Designing an antibody Fv against YbdF

The target is the uncharacterized protein YbdF from Escherichia coli O157:H7: MDKQSLHETAKRLALELPFVELCWPFGPEFDVFKIGGKIFMLSSELRGVPFINLKSDPQKSLLNQQIYPSIKPGYHMNKKHWISVYPGEEISEALLRDLINDSWNLVVDGLAKRDQKRVRPG

The starting Fv, numbered sequentially along each chain, is: VH: QVQLQESGPGLVKPSQTLSLTCSFSGFSLNNLGILVGWIRQPSGKGLEWLAHIFSDGSANYNPSLKSRLTISKDTSKNQVSLKITSVTAADTAVYFCARKDFESAIITSWGQGTLVTVSS VL: DIQMTQSTSSLSASVGDRVTITCRASQSIGKNLNWYQQKPGKAVKLLIYWADNLKSGVPSRFSGSGSGTDYTLTISSLQQEDFATYFCQQYNNSPRTFGQGTKLEIK

Predicted starting complex, target first:
């Protein structure tokens, strides 16, 4: 995943998920993606390098950081539960989709049961 | 229990710098995902958001006031400070500090406010 | 900046009344709206977040509704302790902005 496509690809993948809302509570340079009123993805830049923040299971977070050089502890976020994904050849669209879907599901799992039923098909 | 308390000078002369301190308890800025910020309310007018600071020390400011505002923190003292330079009568207001959760972007707790009057 | 308008600055009502307070945004804010209660000398209290979610510990007589640009706070049966100023606040875009407030007074 190169520098020019990370944000565009992540945005497309996030918006394919049900009931995703895009907003800018931290300014126009931060795309903030919510489900049920809570953030599951944020995109921005650090010193001109694009990144995306995603919620992650703490065990999976540690494993992915060991396997993938472009996956690091979450910038601005709780580093135990959040990761930052940077551009890198090892970051495939398939991996990015899995990470985005996992984040969406983790945030939905934390919503009230009524709200979970609203956003999950079935 | 989350509590926030503002302190300030009460009276400030025009052209001076207004300094405010928020002291809080029941949470720490070492806890990532928490922001502390400032909101003001001029007499008989609406509320205006001024700034907030992240646990890592980065900050966002209201663009209309950015050139005059500085927000800073002292994590060991559980304090956040705001400075407003070159004050005028338009800066007379009740000043509130507030806690915001980053993951929701919702202001969840407010202080009681402190009145600051800018007068000759 | 997104302008938030509460067209009614003051509202008179009696205990037991159903009260409706409205808030309009200058553009769509996607349910990123909170309602707050302000009483003199007391900390501002969050009532409703994300347009229609009741904050834990807030009485069920309070409810919120709306989407897009038009939002409503409803108090289904007004109580003595509900006489206060109520304001909305958007957090869809920075800077976050507030309505001017609606003061609810005893009739």
């Amino acid at each position: 995943m190169d520098k020019q496509s990370l944000h565009e690809t992540a945005k497309r993948l996030a918006l394919e998920l049900p009931f995703v809302e895009l907003c800018w509570p931290f300014g126009p340079e931060f795309d903030v993606f919510k489900i049920g009123g809570k953030i599951f993805m944020l995109s921005s830049e650090l010193r001109g390098v694009p990144f995306i923040n995603l919620k992650s299971d703490p065990q999976k977070s540690l494993l992915n950081q060991q396997i993938y050089p472009s996956i690091k502890p979450g910038y601005h976020m709780n580093k135990k539960h959040w990761i930052s994904v940077y551009p890198g050849e090892e970051i495939s669209e398939a991996l990015l989709r899995d990470l985005i879907n996992d984040s969406w599901n983790l945030v939905v799992d934390g919503l009230a049961k009524r709200d979970q039923k609203r956003v999950r098909p079935g | 229990q989350v509590q926030l308390q503002e302190s300030g000078p009460g009276l400030v002369k025009p052209s001076q710098t207004l300094s405010l301190t928020c002291s809080f308890s029941g949470f720490s800025l070492n806890n990532l995902g928490i922001l502390v910020g400032w909101i003001r309310q001029p007499s008989g007018k609406g509320l205006e958001w001024l700034a907030h600071i992240f646990s890592d020390g980065s900050a966002n400011y209201n663009p209309s006031l950015k050139s005059r505002l500085t927000i800073s923190k002292d994590t060991s003292k559980n304090q956040v400070s705001l400075k407003i330079t070159s004050v005028t009568a338009a800066d007379t207001a009740v000043y509130f500090c507030a806690r915001k959760d980053f993951e929701s972007a919702i202001i969840t707790s407010w202080g009681q406010g402190t009145l600051v009057t800018v007068s000759s | 900046d997104i302008q938030m308008t509460q067209s009614t600055s003051s509202l008179s009502a009696s205990v037991g009344d159903r009260v409706t307070i409205t808030c309009r945004a200058s553009q769509s804010i996607g349910k990123n709206l909170n309602w707050y209660q302000q009483k003199p000398g007391k900390a501002v209290k969050l009532l409703i977040y994300w347009a229609d979610n009741l904050k834990s510990g807030v009485p069920s007589r309070f409810s919120g509704s709306g989407s897009g640009t038009d939002y409503t706070l409803t108090i289904s049966s007004l109580q003595q302790e509900d006489f206060a100023t109520y304001f909305c606040q958007q957090y869809n875009n920075s800077p976050r902005t507030f309505g001017q407030g609606t003061k609810l007074e005893i009739k």

All structures and binding effects described here are predictions, and none has been measured.

The mutant light Gly30→Glu + light Trp50→Gln + light Asn92→Tyr scores far below the starting design. Originally, light Gly30 grazes target Glu21, light Trp50 lies against target Gly36 and Gly37, and light Asn92 shares a backbone hydrogen bond with target Trp24. The mutant cannot be placed reliably on the target. Losing the flat tryptophan ring or putting an acid near target Glu21 may be responsible. The start remains the working design.

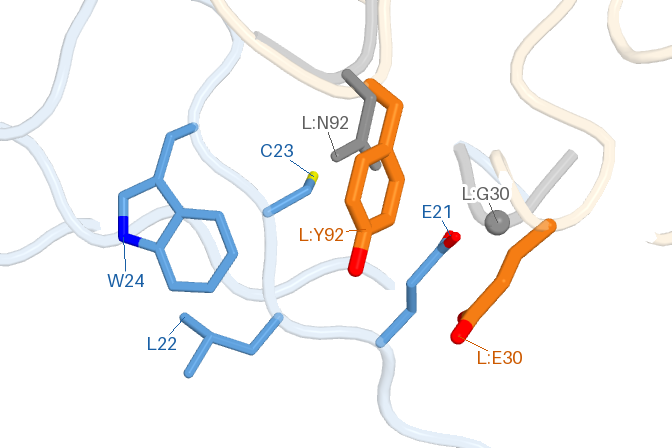
Light Asn92→Tyr and Gly30→Glu beside target Glu21 to Trp24, with old side chains gray, new ones orange and target residues blue. Only one of the repeated predictions is pictured each time, with dashes for its possible hydrogen bonds; a bond that most other predictions lack is treated as absent in the text.

Light Trp50→Tyr scores level with the working design and is not kept. Tyrosine still covers target Gly36 and Gly37, and adds hydrogen bonds to target Glu21 and the Gly37 backbone. Glycines leave the backbone exposed, so either aromatic ring probably suits this patch.

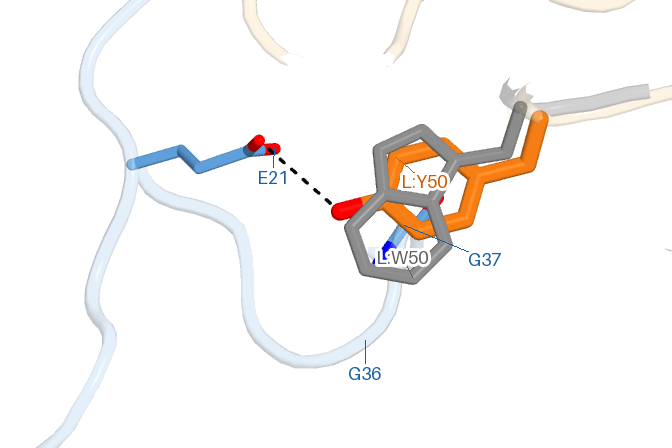
Light Trp50→Tyr with target Glu21, Gly36 and Gly37.

Light Ser94→Met scores about the same as the working design, so serine stays. Methionine preserves the backbone bond to target Trp24 and the packing against Phe26, and also reaches Gly27. That extra reach brings no predicted benefit.

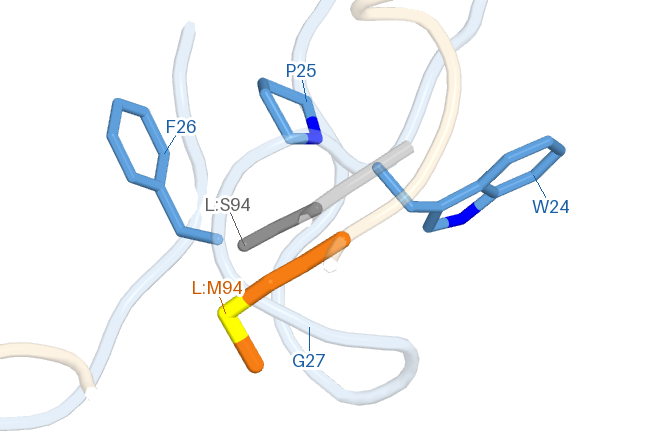
Light Ser94→Met along target Trp24 to Gly27.

Heavy Leu32→Gly + heavy Glu103→Gly + light Asn92→Tyr scores far below the working design and is dropped. Heavy position 32 gives up its packing against target Met77, Asn78 and Lys79, while light Tyr92 gains contact with target Cys23 and Trp24. Heavy Gly103 retains the backbone bond to target Ile39 but loses the glutamate's hydrogen bond and packing with target Trp82. That loss, along with a more flexible loop, could explain the fall, although no replacement is isolated.

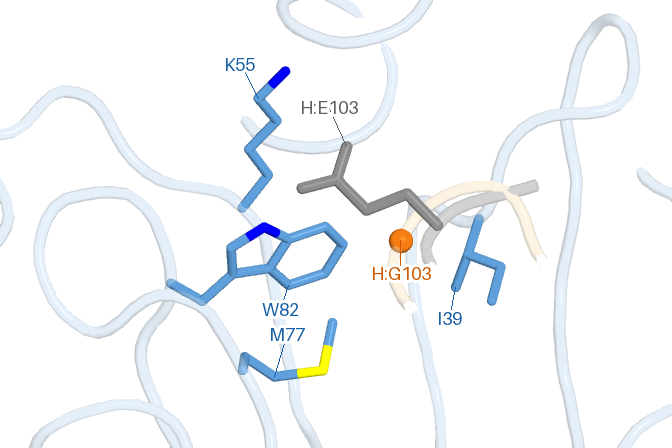
Heavy Glu103→Gly among target Ile39, Lys55, Met77 and Trp82.

With light Asn93→Ile, the mutant scores on a par with the working design and is set aside. Asparagine only brushes target Trp24 and Pro25, whereas isoleucine rests against Trp24. This added nonpolar contact seems to count for little.

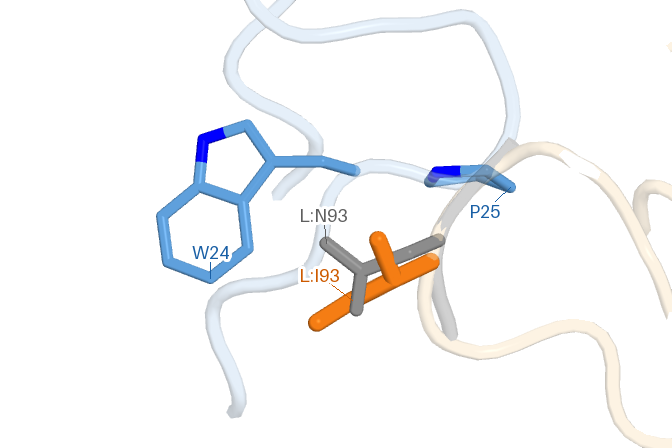
Light Asn93→Ile next to target Trp24 and Pro25.

Heavy Phe102→Leu + heavy Glu103→Asp + light Asn92→Phe scores below the working design and is discarded. Heavy Leu102 keeps the contacts with target Phe26, Leu42 and Met77, and light Phe92 adds packing against target Glu21 and Cys23. Heavy Asp103, however, trades the bonds to target Ile39 and Trp82 for a salt bridge with Lys79. Aspartate is a carbon shorter than glutamate, so charge without the same reach may be insufficient.

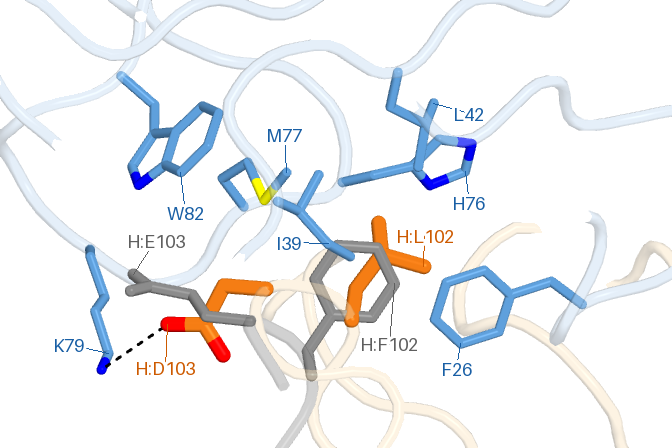
Heavy Phe102→Leu and Glu103→Asp near target Phe26, Ile39, Met77, Lys79 and Trp82.

Light Gly30→Asn + light Asn92→Tyr scores level with the working design, which stays as it is. Light position 30 still only skims target Glu21. The tyrosine keeps the backbone bond to target Trp24, lies against Cys23 and Trp24, and hydrogen bonds to the Leu22 backbone. It appears tolerated, which points to its companions in the earlier large drops.

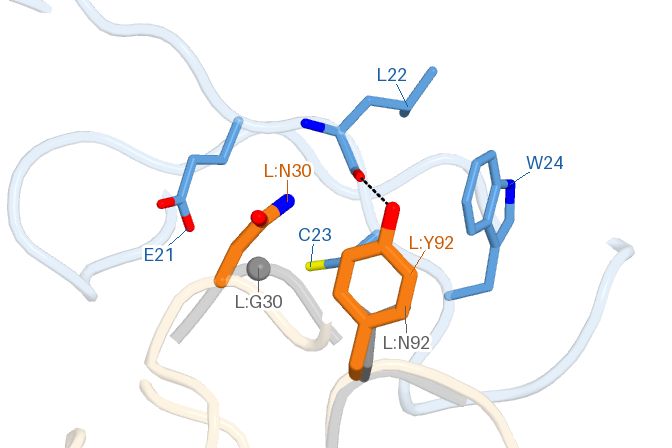
Light Asn92→Tyr and Gly30→Asn beside target Glu21 to Trp24.

Heavy Phe102→Val + heavy Ala105→Glu + light Lys31→Arg scores above the working design and takes its place. The valine keeps target Met77 but lets go of Phe26 and Leu42. Heavy Glu105 extends alanine's contact with target Pro25 to Phe26 and Ile39. Light Arg31 gains a backbone hydrogen bond to target Glu21, though like lysine it sits near the positive target Arg118. Elsewhere, light Asp52 forms a salt bridge with target Arg118, and light Asn53 bonds to target Asp115. The gain cannot be assigned to any one replacement.

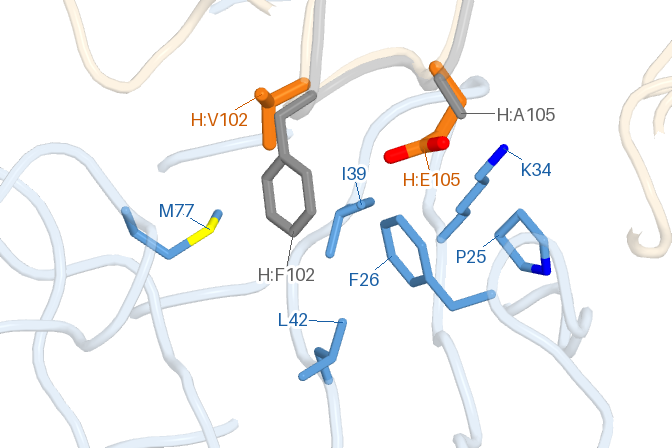
Heavy Ala105→Glu and Phe102→Val with target Pro25, Phe26, Ile39, Leu42 and Met77.

Heavy Phe54→Trp + heavy Ser104→Thr scores above the working design, and both replacements are carried forward. Phenylalanine rests on target Phe26, while the larger tryptophan spans Phe26 and His76. Threonine, with its extra methyl group, packs against target Lys38, which serine hardly reaches. Fuller packing plausibly outweighs losing the recent bonds from light Asp52 and Asn53.

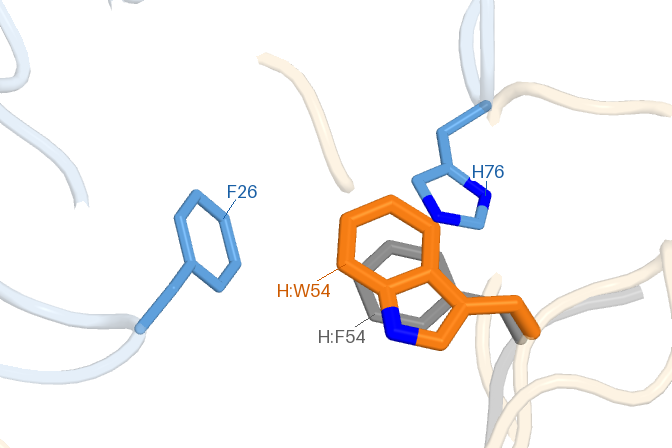
Heavy Phe54→Trp with target Phe26 and His76.

Light Asn32→Leu + light Asn93→Asp + light Ser94→Trp scores far below the working design and is not kept. Light Asp93 remains marginal, and light Trp94 retains the backbone bond to target Trp24 while touching Pro25 and Phe26. Leucine exchanges the hydrogen bonds to target Glu21 and Lys34 for packing against Cys23, Lys34 and Gly37. Depriving those charged groups of a polar partner is a likely cost, but heavy Glu103 also loses its bond to target Trp82.

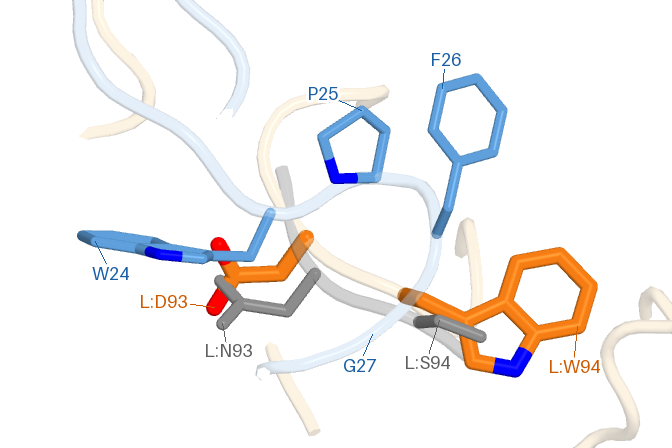
Light Ser94→Trp and Asn93→Asp along target Trp24 to Gly27.

Heavy Val102→Phe + heavy Glu105→Ala + light Arg31→Lys scores about the same as the working design and is not adopted. Phenylalanine reaches beyond target Met77 to Phe26, Ile39, Leu42 and Trp82, and alanine keeps target Pro25 and Phe26. Meanwhile, light position 31 loses its bond to target Glu21, and heavy Glu103 its bond to target Trp82. This mutant reverses an earlier favorable trio at no evident cost, suggesting that the trio's value depends on its surroundings.

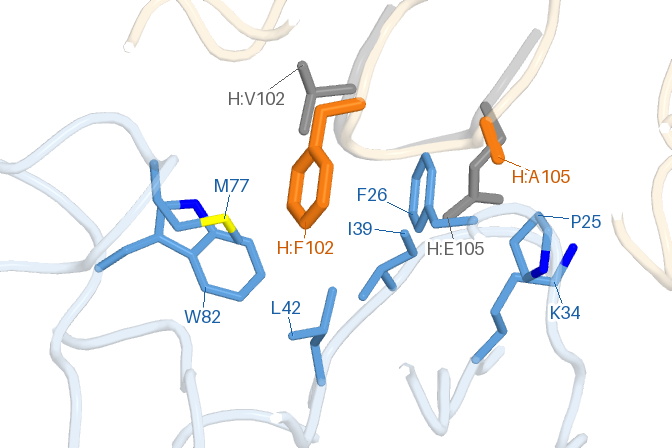
Heavy Val102→Phe and Glu105→Ala among target Pro25, Phe26, Ile39, Leu42, Met77 and Trp82.

For heavy Glu105→Val + light Asn93→Met, the score is essentially unchanged, and the working design stands. Valine adds target Ile39 to the contacts with Pro25 and Phe26, and methionine settles against target Trp24. Heavy Leu32 loses its packing against target Met77 and Lys79, so gains and losses may cancel.

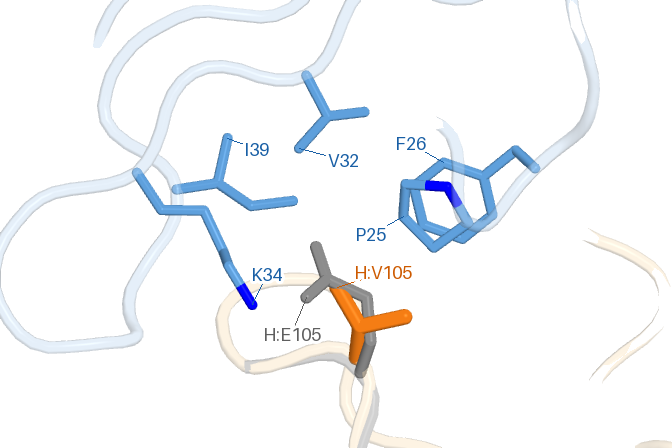
Heavy Glu105→Val near target Pro25, Phe26 and Ile39.

Heavy Lys100→Tyr + light Asn93→Val scores even with the working design and is left behind. Lysine only grazes target Phe26, and tyrosine finds no consistent contact. Valine, like asparagine, scarcely meets target Trp24. Both positions seem peripheral.

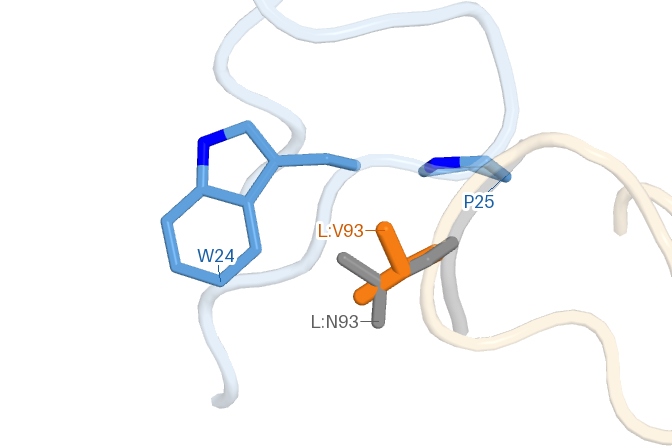
Light Asn93→Val beside target Trp24 and Pro25.

Heavy Glu105→Ala alone scores slightly above the working design and is adopted. Both residues pack against target Pro25 and Phe26, so their own contacts do not explain the small gain, though heavy Leu35 now also meets target Phe26. A methyl group appears sufficient here.

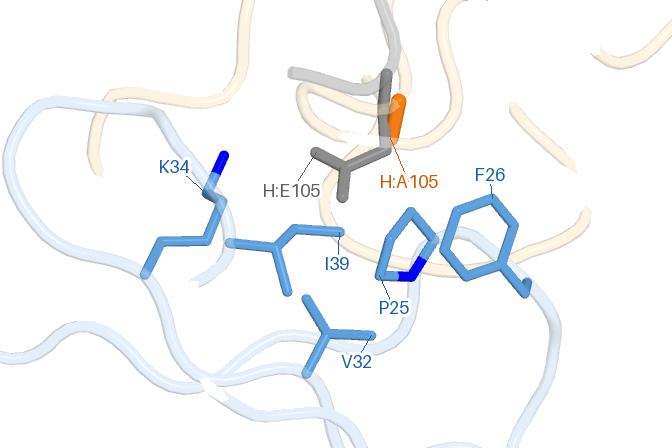
Heavy Glu105→Ala near target Pro25, Phe26 and Ile39.

Heavy Leu32→Gly + light Asn92→Tyr + light Asn93→Ser scores above the working design and succeeds it. Glycine gives up leucine's packing against target Met77 and Lys79, but neighboring heavy Gly33 gains a backbone bond to target His76. Light Tyr92 adds packing against target Cys23 and Trp24 while keeping its backbone bond, and light Ser93 stays marginal. The first two replacements also appear in the mutant that falls sharply with heavy Glu103→Gly. This casts suspicion on losing that glutamate, although the backgrounds differ.

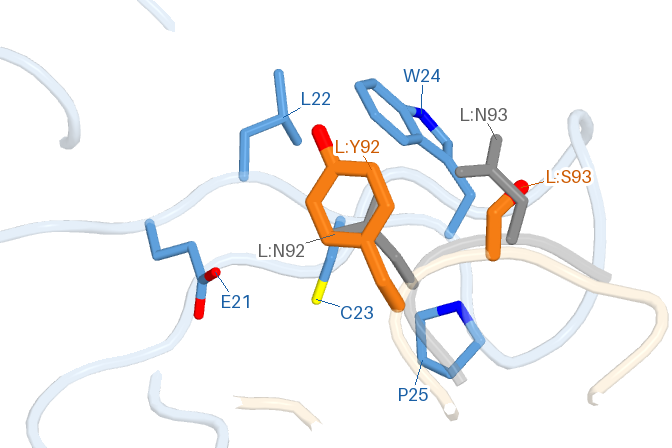
Light Asn92→Tyr and Asn93→Ser along target Glu21 to Pro25.

Light Asn32→Asp scores level with the working design, so asparagine stays. Its hydrogen bonds to target Glu21 and Lys34 give way to a salt bridge with Lys34 and a negative charge close to Glu21. Attraction and repulsion probably offset each other.

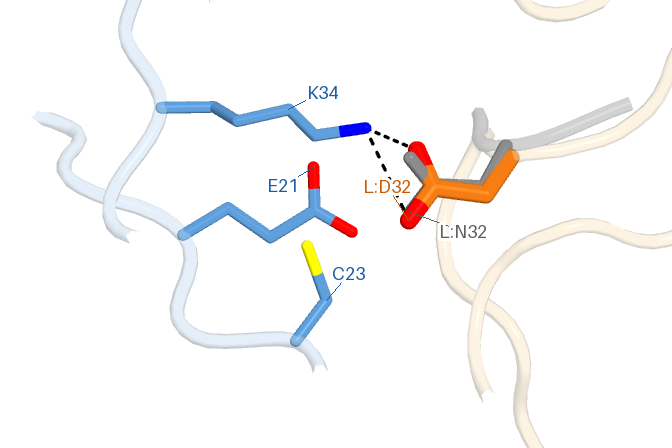
Light Asn32→Asp with target Glu21, Cys23 and Lys34.

The best design overall carries heavy Leu32→Gly + Phe54→Trp + Phe102→Val + Ser104→Thr and light Lys31→Arg + Asn92→Tyr + Asn93→Ser. It scores far above the start, and its interface is predicted with confidence.

Its sequence is: VH: QVQLQESGPGLVKPSQTLSLTCSFSGFSLNNGGILVGWIRQPSGKGLEWLAHIWSDGSANYNPSLKSRLTISKDTSKNQVSLKITSVTAADTAVYFCARKDVETAIITSWGQGTLVTVSS VL: DIQMTQSTSSLSASVGDRVTITCRASQSIGRNLNWYQQKPGKAVKLLIYWADNLKSGVPSRFSGSGSGTDYTLTISSLQQEDFATYFCQQYYSSPRTFGQGTKLEIK

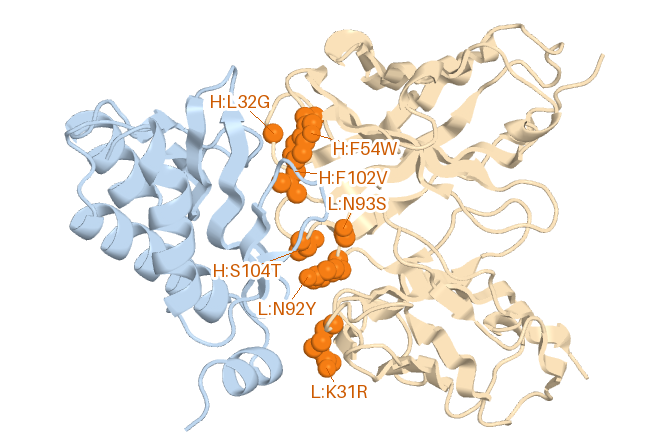
The whole final complex, with the target pale blue, the binder pale orange and side chains that differ from the start as orange spheres.

The predictions favor a binder that surrounds target Phe26 with mostly nonpolar side chains. A large aromatic at heavy 54 spans target Phe26, Phe30 and His76, while compact valine at heavy 102 and alanine at heavy 105 suffice. Threonine at heavy 104, glycine at heavy 32 and arginine at light 31 accompany gains, but only as parts of combinations. An aromatic ring at light 50 suits target Gly36 and Gly37. Tyrosine fits at light 92, and the backbones of light 92 and 94 hold target Trp24.

The predictions also favor glutamate at heavy 103, bonded to target Ile39 and Trp82, and a small polar residue at light 32 facing target Lys34. They argue against shortening heavy Glu103, making light 32 hydrophobic, or removing the ring at light 50 while adding an acid at light 30, though each warning rests on combined replacements. Extra bulk at light 93 or 94 brings no predicted gain in binding.